# Editing a nanobody against a SnoaL-like domain protein

The target is a SnoaL-like domain protein from Gammaproteobacteria.

Target sequence: MTDQIDTADHILELERMTSRLLATGDVDKMMEYMAEDVKLLNPGMELLVGNHHEKEGLEAARDTEGLDMSFQPTGAEISSSGDMAFAYGEISMKLPDGSQQTEKYVTIWRKKHGKWQVVLQARNANE

Starting nanobody, numbered sequentially along its chain: QVQLVESGGGLVQAGGSLRLSCTASGRTISYYDMAWFRQAPGKEREFLATVRAIDGSTYYMDSVKGRFTISRDKGKNTVYLQMDSLKPEDTAVYYCTATFEQYPGIEYWGQGTQVTVSS

Predicted complex (target, then binder):
Amino acid sequence: MTDQIDTADHILELERMTSRLLATGDVDKMMEYMAEDVKLLNPGMELLVGNHHEKEGLEAARDTEGLDMSFQPTGAEISSSGDMAFAYGEISMKLPDGSQQTEKYVTIWRKKHGKWQVVLQARNANE
Amino acid sequence: QVQLVESGGGLVQAGGSLRLSCTASGRTISYYDMAWFRQAPGKEREFLATVRAIDGSTYYMDSVKGRFTISRDKGKNTVYLQMDSLKPEDTAVYYCTATFEQYPGIEYWGQGTQVTVSS
């Protein structure tokens, strides 16, 4: 594995891949990209630790009629050591009542044993 | 999908007690905030009590605090409302709800169970 594989563009590719997994509802595969002890900073609630929280939340959202969620990465930066990165972007949600909400987000990725996983995810409501 | 079914309602004399049950199917309640509401005839729906998924903490409206107790049994996938010292003004249809805090728009309601408190 070379430094060329671990660029900011690679992190954006991971973000776009997980965005497609969300769109198809493949939550189990998304969890492969989240650390077991991932930190989840969600709007209006306390810190959650553990990817099982995100699995349950994404499954509940997928199973909720009229709720559509998507995210689009905007950019990423990678550390000089090539083993930590962040990505950020926007989240769009259409709610069952027909209203829409948007959020912005950041994910922190860490490479461990040749594998990139999200170790922290924060969401912040736009209003 | 989550379905919630309330039971345990009925007719009781003032000062008496009832225990309402709300059994969920489809998903475990361990990840949902569970709450009880009621609606008396001609009145707006009123929030009563909640138990949070993340830490099990409870919150009660002043009108029922000290008289009503919310609890849950994860093994039976059921949430309870123990109602003591019942008053005629507690007469209403009681509803159980489940909400998921991490993402907006995830909310389920039961069909309701009637409680009638006679003087």
């Amino acid at each position: 594995m070379t430094d060329q594989i671990d660029t900011a563009d690679h992190i954006l590719e991971l973000e776009r891949m997980t965005s497609r997994l969300l769109a198809t509802g493949d939550v189990d595969k998304m969890m492969e990209y989240m650390a077991e002890d991932v930190k989840l900073l969600n709007p209006g609630m306390e810190l959650l630790v553990g990817n099982h929280h995100e699995k349950e939340g994404l499954e509940a959202a997928r199973d909720t009629e009229g709720l559509d969620m998507s995210f689009q990465p905007t950019g990423a930066e990678i550390s000089s050591s090539g083993d930590m990165a962040f990505a950020y972007g926007e989240i769009s949600m259409k709610l069952p009542d027909g209203s829409q909400q948007t959020e912005k987000y950041v994910t922190i990725w860490r490479k461990k044993h040749g594998k990139w996983q999200v170790v922290l995810q924060a969401r912040n409501a736009n209003e | 999908q989550v379905q919630l079914v309330e039971s345990g309602g009925g007719l009781v004399q003032a000062g008496g007690s009832l225990r309402l049950s709300c059994t969920a199917s489809g998903r475990t309640i361990s990840y949902y905030d569970m709450a009880w509401f009621r609606q008396a005839p001609g009145k707006e729906r009123e929030f009563l009590a909640t138990v949070r998924a993340i830490d099990g903490s409870t919150y009660y409206m002043d009108s029922v605090k000290g008289r009503f107790t919310i609890s849950r049994d994860k093994g039976k996938n059921t949430v309870y409302l123990q109602m003591d010292s019942l008053k005629p003004e507690d007469t209403a249809v009681y509803y159980c709800t489940a909400t998921f805090e991490q993402y907006p728009g995830i909310e389920y309601w039961g069909q309701g169970t009637q409680v009638t408190v006679s003087s």

All structures, and all verdicts on whether an edit strengthens, weakens or maintains binding, are computed rather than measured.

## CDR3 and the target surface beneath it

Problem: Binder I106 rests against target A60, A61 and L67. What does I106→L do?

Solution: Predicted binding is far weaker, and the starting design remains the reference. The variant cannot be placed reliably on the target, so there are no new contacts to interpret. Leucine is as large as isoleucine, which suggests that branching matters here.

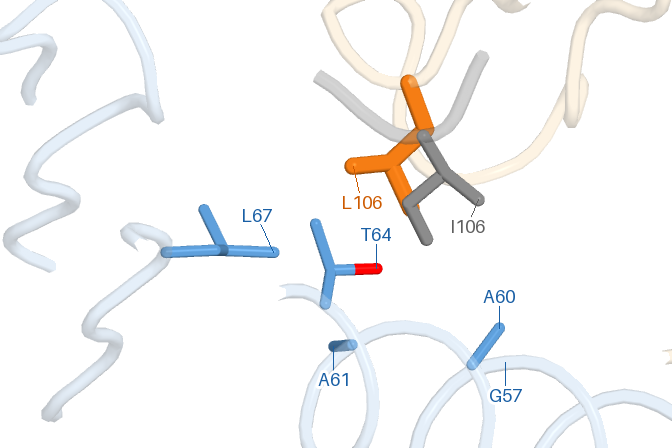
I106→L beside target A60, A61 and L67, with the old side chain gray, the new one orange and target residues blue. Dashes in these pictures mark polar contacts in a single prediction; only those that persist from model to model count as bonds in the text.

Problem: Binder F100 lies against target E56 and G57. How does F100→H fare?

Solution: This step is predicted to improve binding and becomes the reference. H100 forms a hydrogen bond to target E56, and a smaller, polar ring may suit this acidic helix. Other contacts rearrange too: binder Y31 and E101 gain hydrogen bonds to target H52 and H53 respectively, while binder Y103 loses one to target E54.

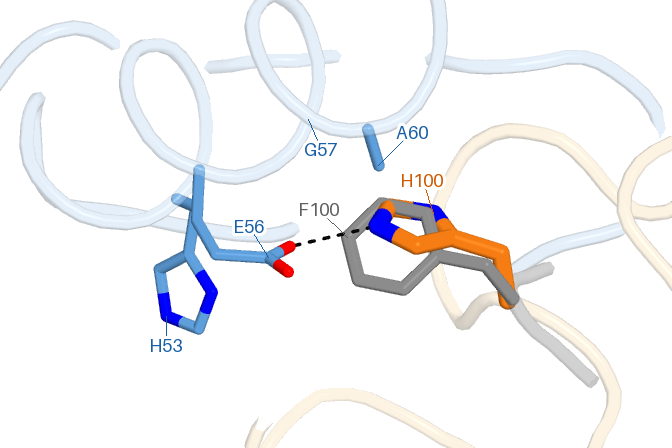
F100→H with target H53, E56, G57 and A60.

Problem: In this reference, binder P104 contacts target M45. What follows from P104→F?

Solution: The design ranks worse, so proline stays. F104 touches target G44 as well as M45, but this may not make up for losing proline's restraint on the loop.

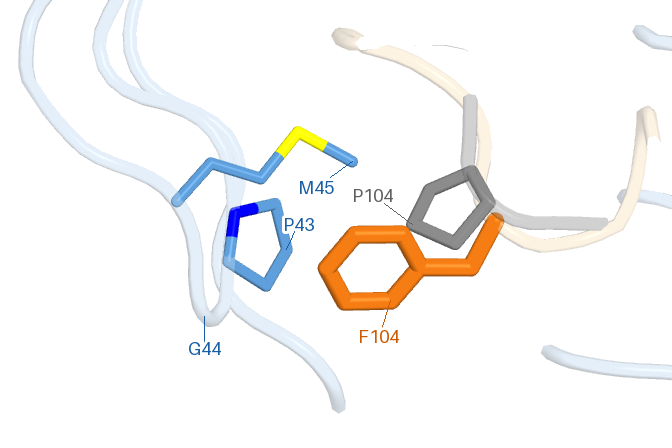
P104→F near target P43, G44 and M45.

## CDR1 and CDR3 along the acidic helix

Problem: Binder Y32 grazes target E56 and A60, while binder I106 meets target A60, A61 and L67. What is the effect of Y32→F + I106→M?

Solution: The pair is predicted to impair binding and is dropped. F32 only brushes E56, and M106 keeps isoleucine's partners while adding target T64. The missing hydroxyl or methionine's flexibility could be responsible, but this step cannot separate them.

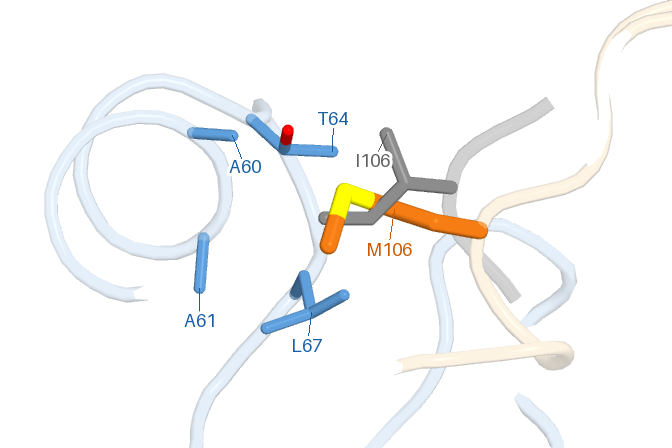
I106→M among target A60, A61, T64 and L67.

Problem: Binder Y108 makes a hydrogen bond to target T64. How does Y108→F compare?

Solution: Predicted binding is about the same, and the reference keeps tyrosine. F108 has no lasting contact with the target, so the hydrogen bond probably contributes little.

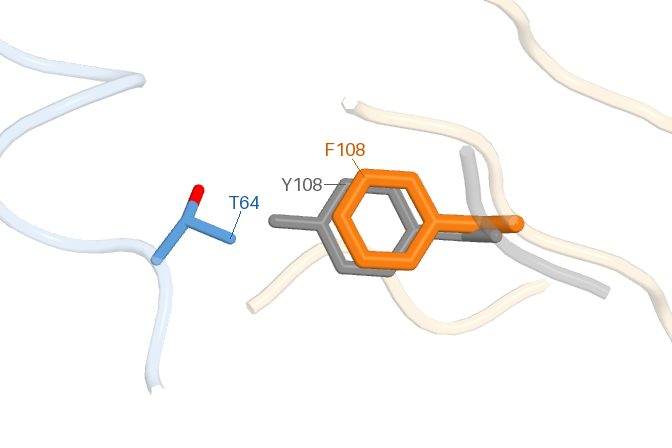
Y108→F beside target T64.

Problem: Binder R27 forms salt bridges with target E56, E59 and D63 and leans on E59 and A60. Binder Y32 skims target E56 and A60. What happens with R27→L + Y32→K?

Solution: Predicted binding is weaker, and neither edit is kept. L27 hardly reaches target E56, which now forms a salt bridge with K32. The nanobody shifts, and binder Y31 loses its hold on target H52 and E56. The lysine may be a poor substitute for arginine's reach across the acidic patch, though either edit could cause the loss.

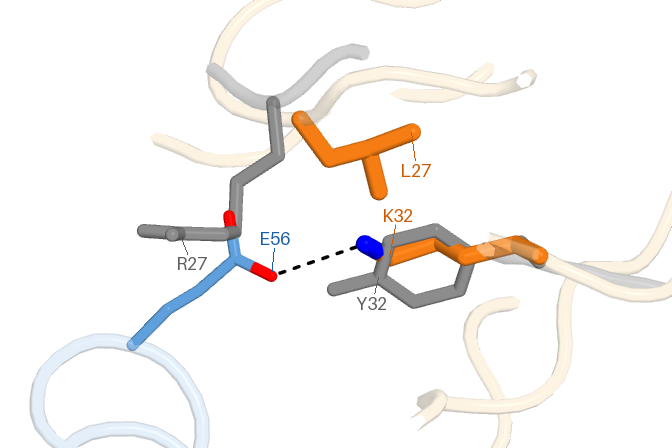
R27→L + Y32→K around target E56, with the old binder superimposed on the new pose.

## Around target M45 and E46

Problem: Binder D55, in CDR2, sits close to target E46, which is also negatively charged. What does D55→S bring?

Solution: The design ranks better and is the new reference. S55 touches E46 only lightly, and relief of charge repulsion is the likely benefit. Nearby, binder R52 trades its salt bridge with target E46 for a hydrogen bond to the backbone of target G44.

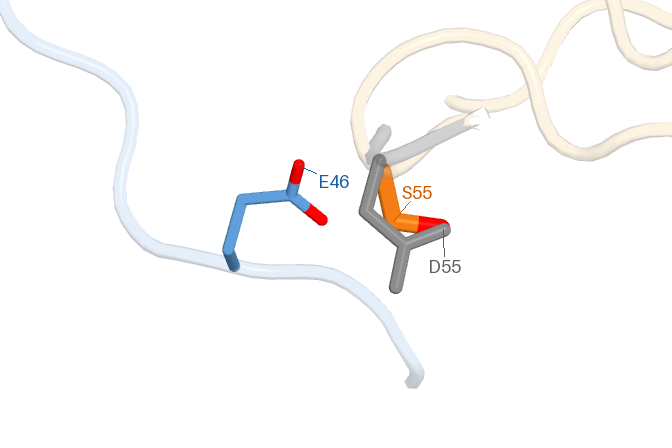
D55→S beside target E46, with the old binder superimposed on the new pose.

Problem: Binder P104 now nestles against target M93, L95 and Q101. How does P104→F fare in this setting?

Solution: Predicted binding is much weaker, and the edit is discarded. F104 lies against target G44 and M45, away from proline's partners, and binder D33 comes near the like charge of target E46. The large ring probably cannot occupy proline's site with the loop in the same shape.

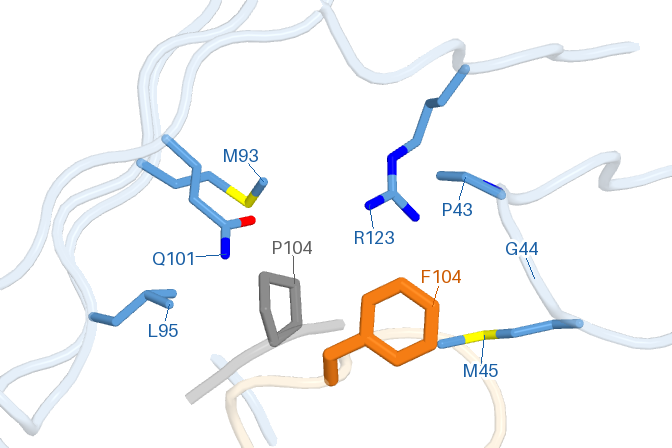
P104→F with target G44, M45, M93, L95 and Q101.

## Across the three binding loops

Problem: Binder Y32 makes only glancing contact with target E56 and A60. What does Y32→V do?

Solution: It ranks far worse, so tyrosine stays. V32 has no persistent target contact, binder R27 loses its salt bridge to target E56, and binder Y31 loses its hydrogen bond to target H53. Tyrosine's own contacts do not explain so large an effect, but it may brace CDR1 for its neighbours.

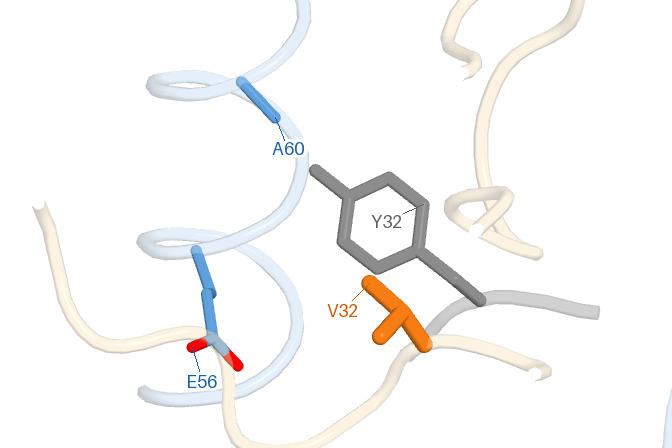
Y32→V near target E56 and A60.

Problem: Binder I54 touches target L48, and binder E101 lies against target M45. What comes of I54→F + E101→V?

Solution: Predicted binding is stronger, and both edits enter the reference. F54 spans M45 and L48, while V101 keeps the contact with M45. A broader ring and an uncharged side chain both plausibly suit this hydrophobic patch, though neither can be credited alone.

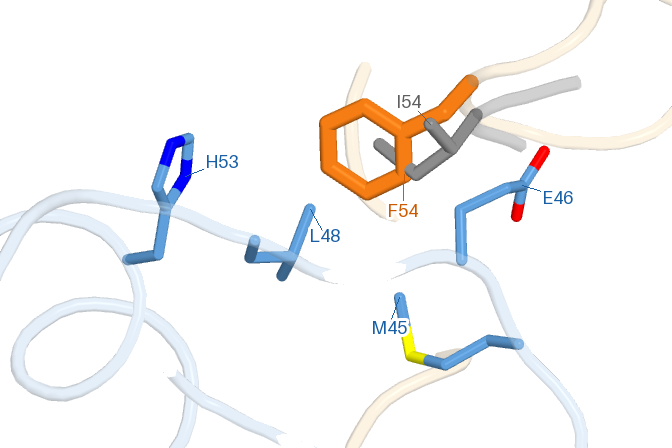
I54→F with target M45, E46, L48 and H53.

Problem: Binder R27 now pairs with target E56 and D63 and rests on E59 and A60, while binder Y108 just reaches target T64. How does R27→K + Y108→S compare?

Solution: Predicted binding is essentially unchanged, and the reference stands. K27 keeps only the salt bridge to E56, and S108 makes no regular contact. This suggests that a positive charge at 27 may be enough and that the ring at 108 is dispensable.

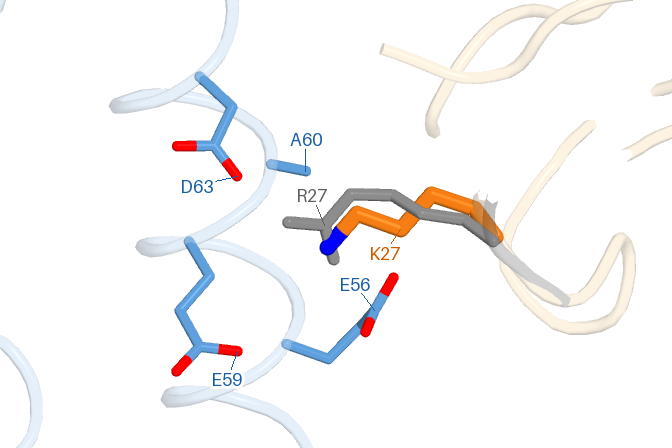
R27→K facing target E56, E59, A60 and D63.

Problem: Binder P104 sits on target M93, L95 and Q101. What is the effect of P104→S?

Solution: The edit is predicted to impair binding and is left out. S104 does not settle against the target, and binder Y103 loses its hydrogen bond to target E54. Since both a small polar residue and a large aromatic one fall short, proline's compact, rigid ring seems to be what counts.

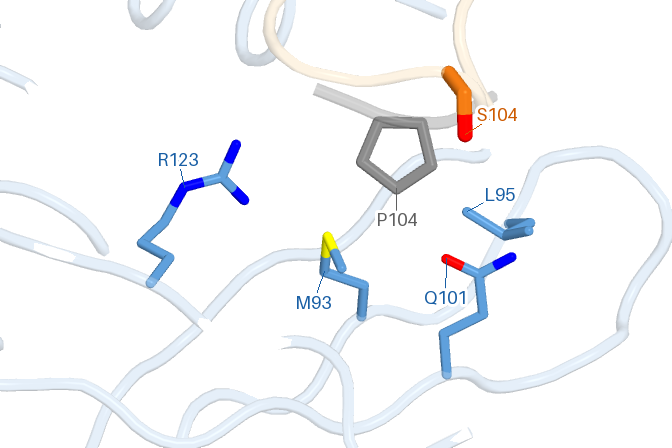
P104→S beside target M93, L95, Q101 and R123.

Problem: Neither binder S30 nor binder G56 contacts the target consistently. What happens with S30→D + G56→D?

Solution: The design ranks about level with the reference, which is retained. Neither aspartate engages the target, so both charges probably sit too far away to matter.

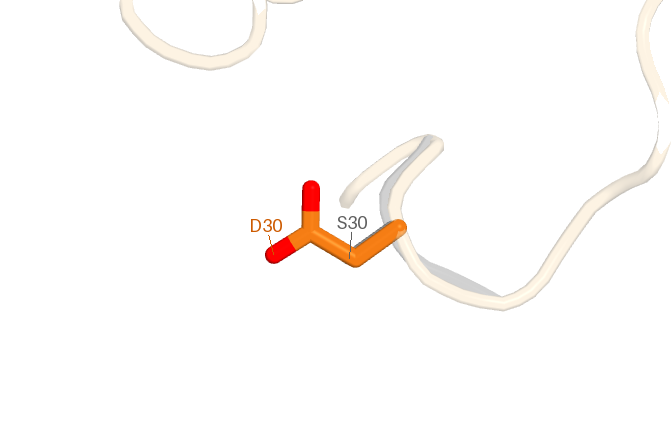
S30→D, with no target residue near enough to be drawn.

## The middle of CDR3

Problem: Binder H100 now rests against target A60. What follows from H100→W?

Solution: Predicted binding is far weaker, and histidine stays. W100 extends over target A60, A61 and L67, the patch used by binder I106. Binder Q102 loses contact with target L48, and binder Y103 with target E54 and G57. The bulky ring likely crowds the loop out of position.

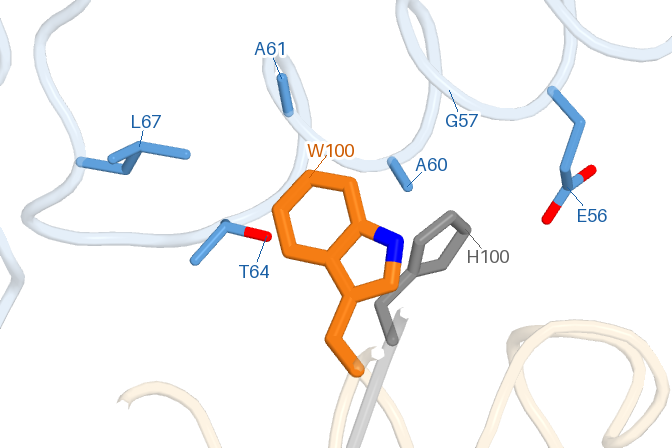
H100→W with target E56, A60, A61 and L67.

Problem: Binder Q102 lies against target L48 and hydrogen-bonds to the backbone of target H53, while its own backbone bonds to target R123. What does Q102→G do?

Solution: This step ranks worse and is not adopted. G102 retains only the backbone bond to R123. The lost side-chain contacts probably account for the decline, perhaps along with glycine's flexibility.

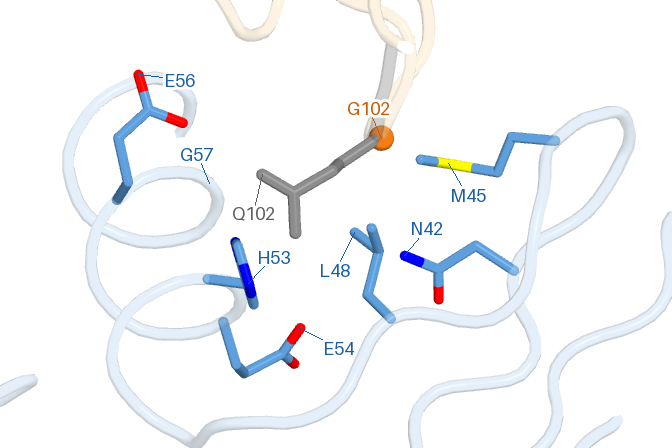
Q102→G among target N42, M45, L48 and H53.

## What this target wants from a binder

The best design overall carries I54→F + D55→S + F100→H + E101→V, and its predicted binding is far stronger than that of the start, with a confidently modelled interface.

Final sequence: QVQLVESGGGLVQAGGSLRLSCTASGRTISYYDMAWFRQAPGKEREFLATVRAFSGSTYYMDSVKGRFTISRDKGKNTVYLQMDSLKPEDTAVYYCTATHVQYPGIEYWGQGTQVTVSS

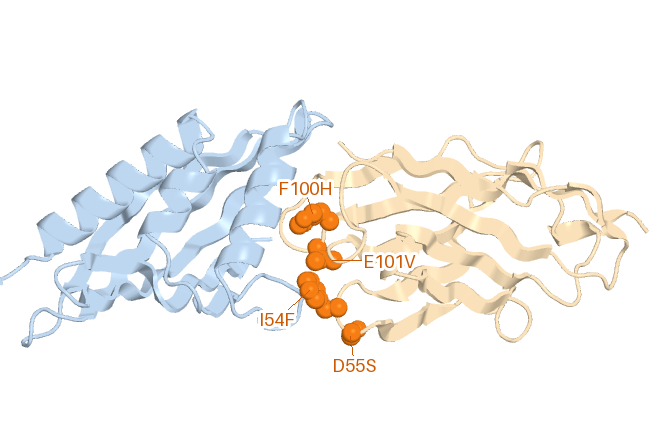
The final complex, with the target pale blue, the binder pale orange and side chains that differ from the start as orange spheres.

CDR3 carries most of the modelled interface. The predictions favor histidine over larger rings at binder position 100, glutamine at 102 to reach target L48 and H53, proline at 104 against target M93 and L95, and isoleucine at 106 against target A60, A61 and L67. Binder Y103, which no step edits, hydrogen-bonds to target E54 and lies among target G57, L58, M69 and R123.

Around this core, the predictions favor hydrophobic side chains at binder 54 and 101, tested only together, over the patch formed by target M45 and L48. They also favor a neutral serine at binder 55 beside target E46, tyrosine at binder 32, and probably a positive charge at binder 27 facing the acidic helix. Binder positions 30, 56 and 108 appear tolerant.

On the binder, the predictions argue against aspartate at 55, valine at 32, tryptophan at 100, glycine at 102, phenylalanine or serine at 104, and even the seemingly conservative leucine at 106.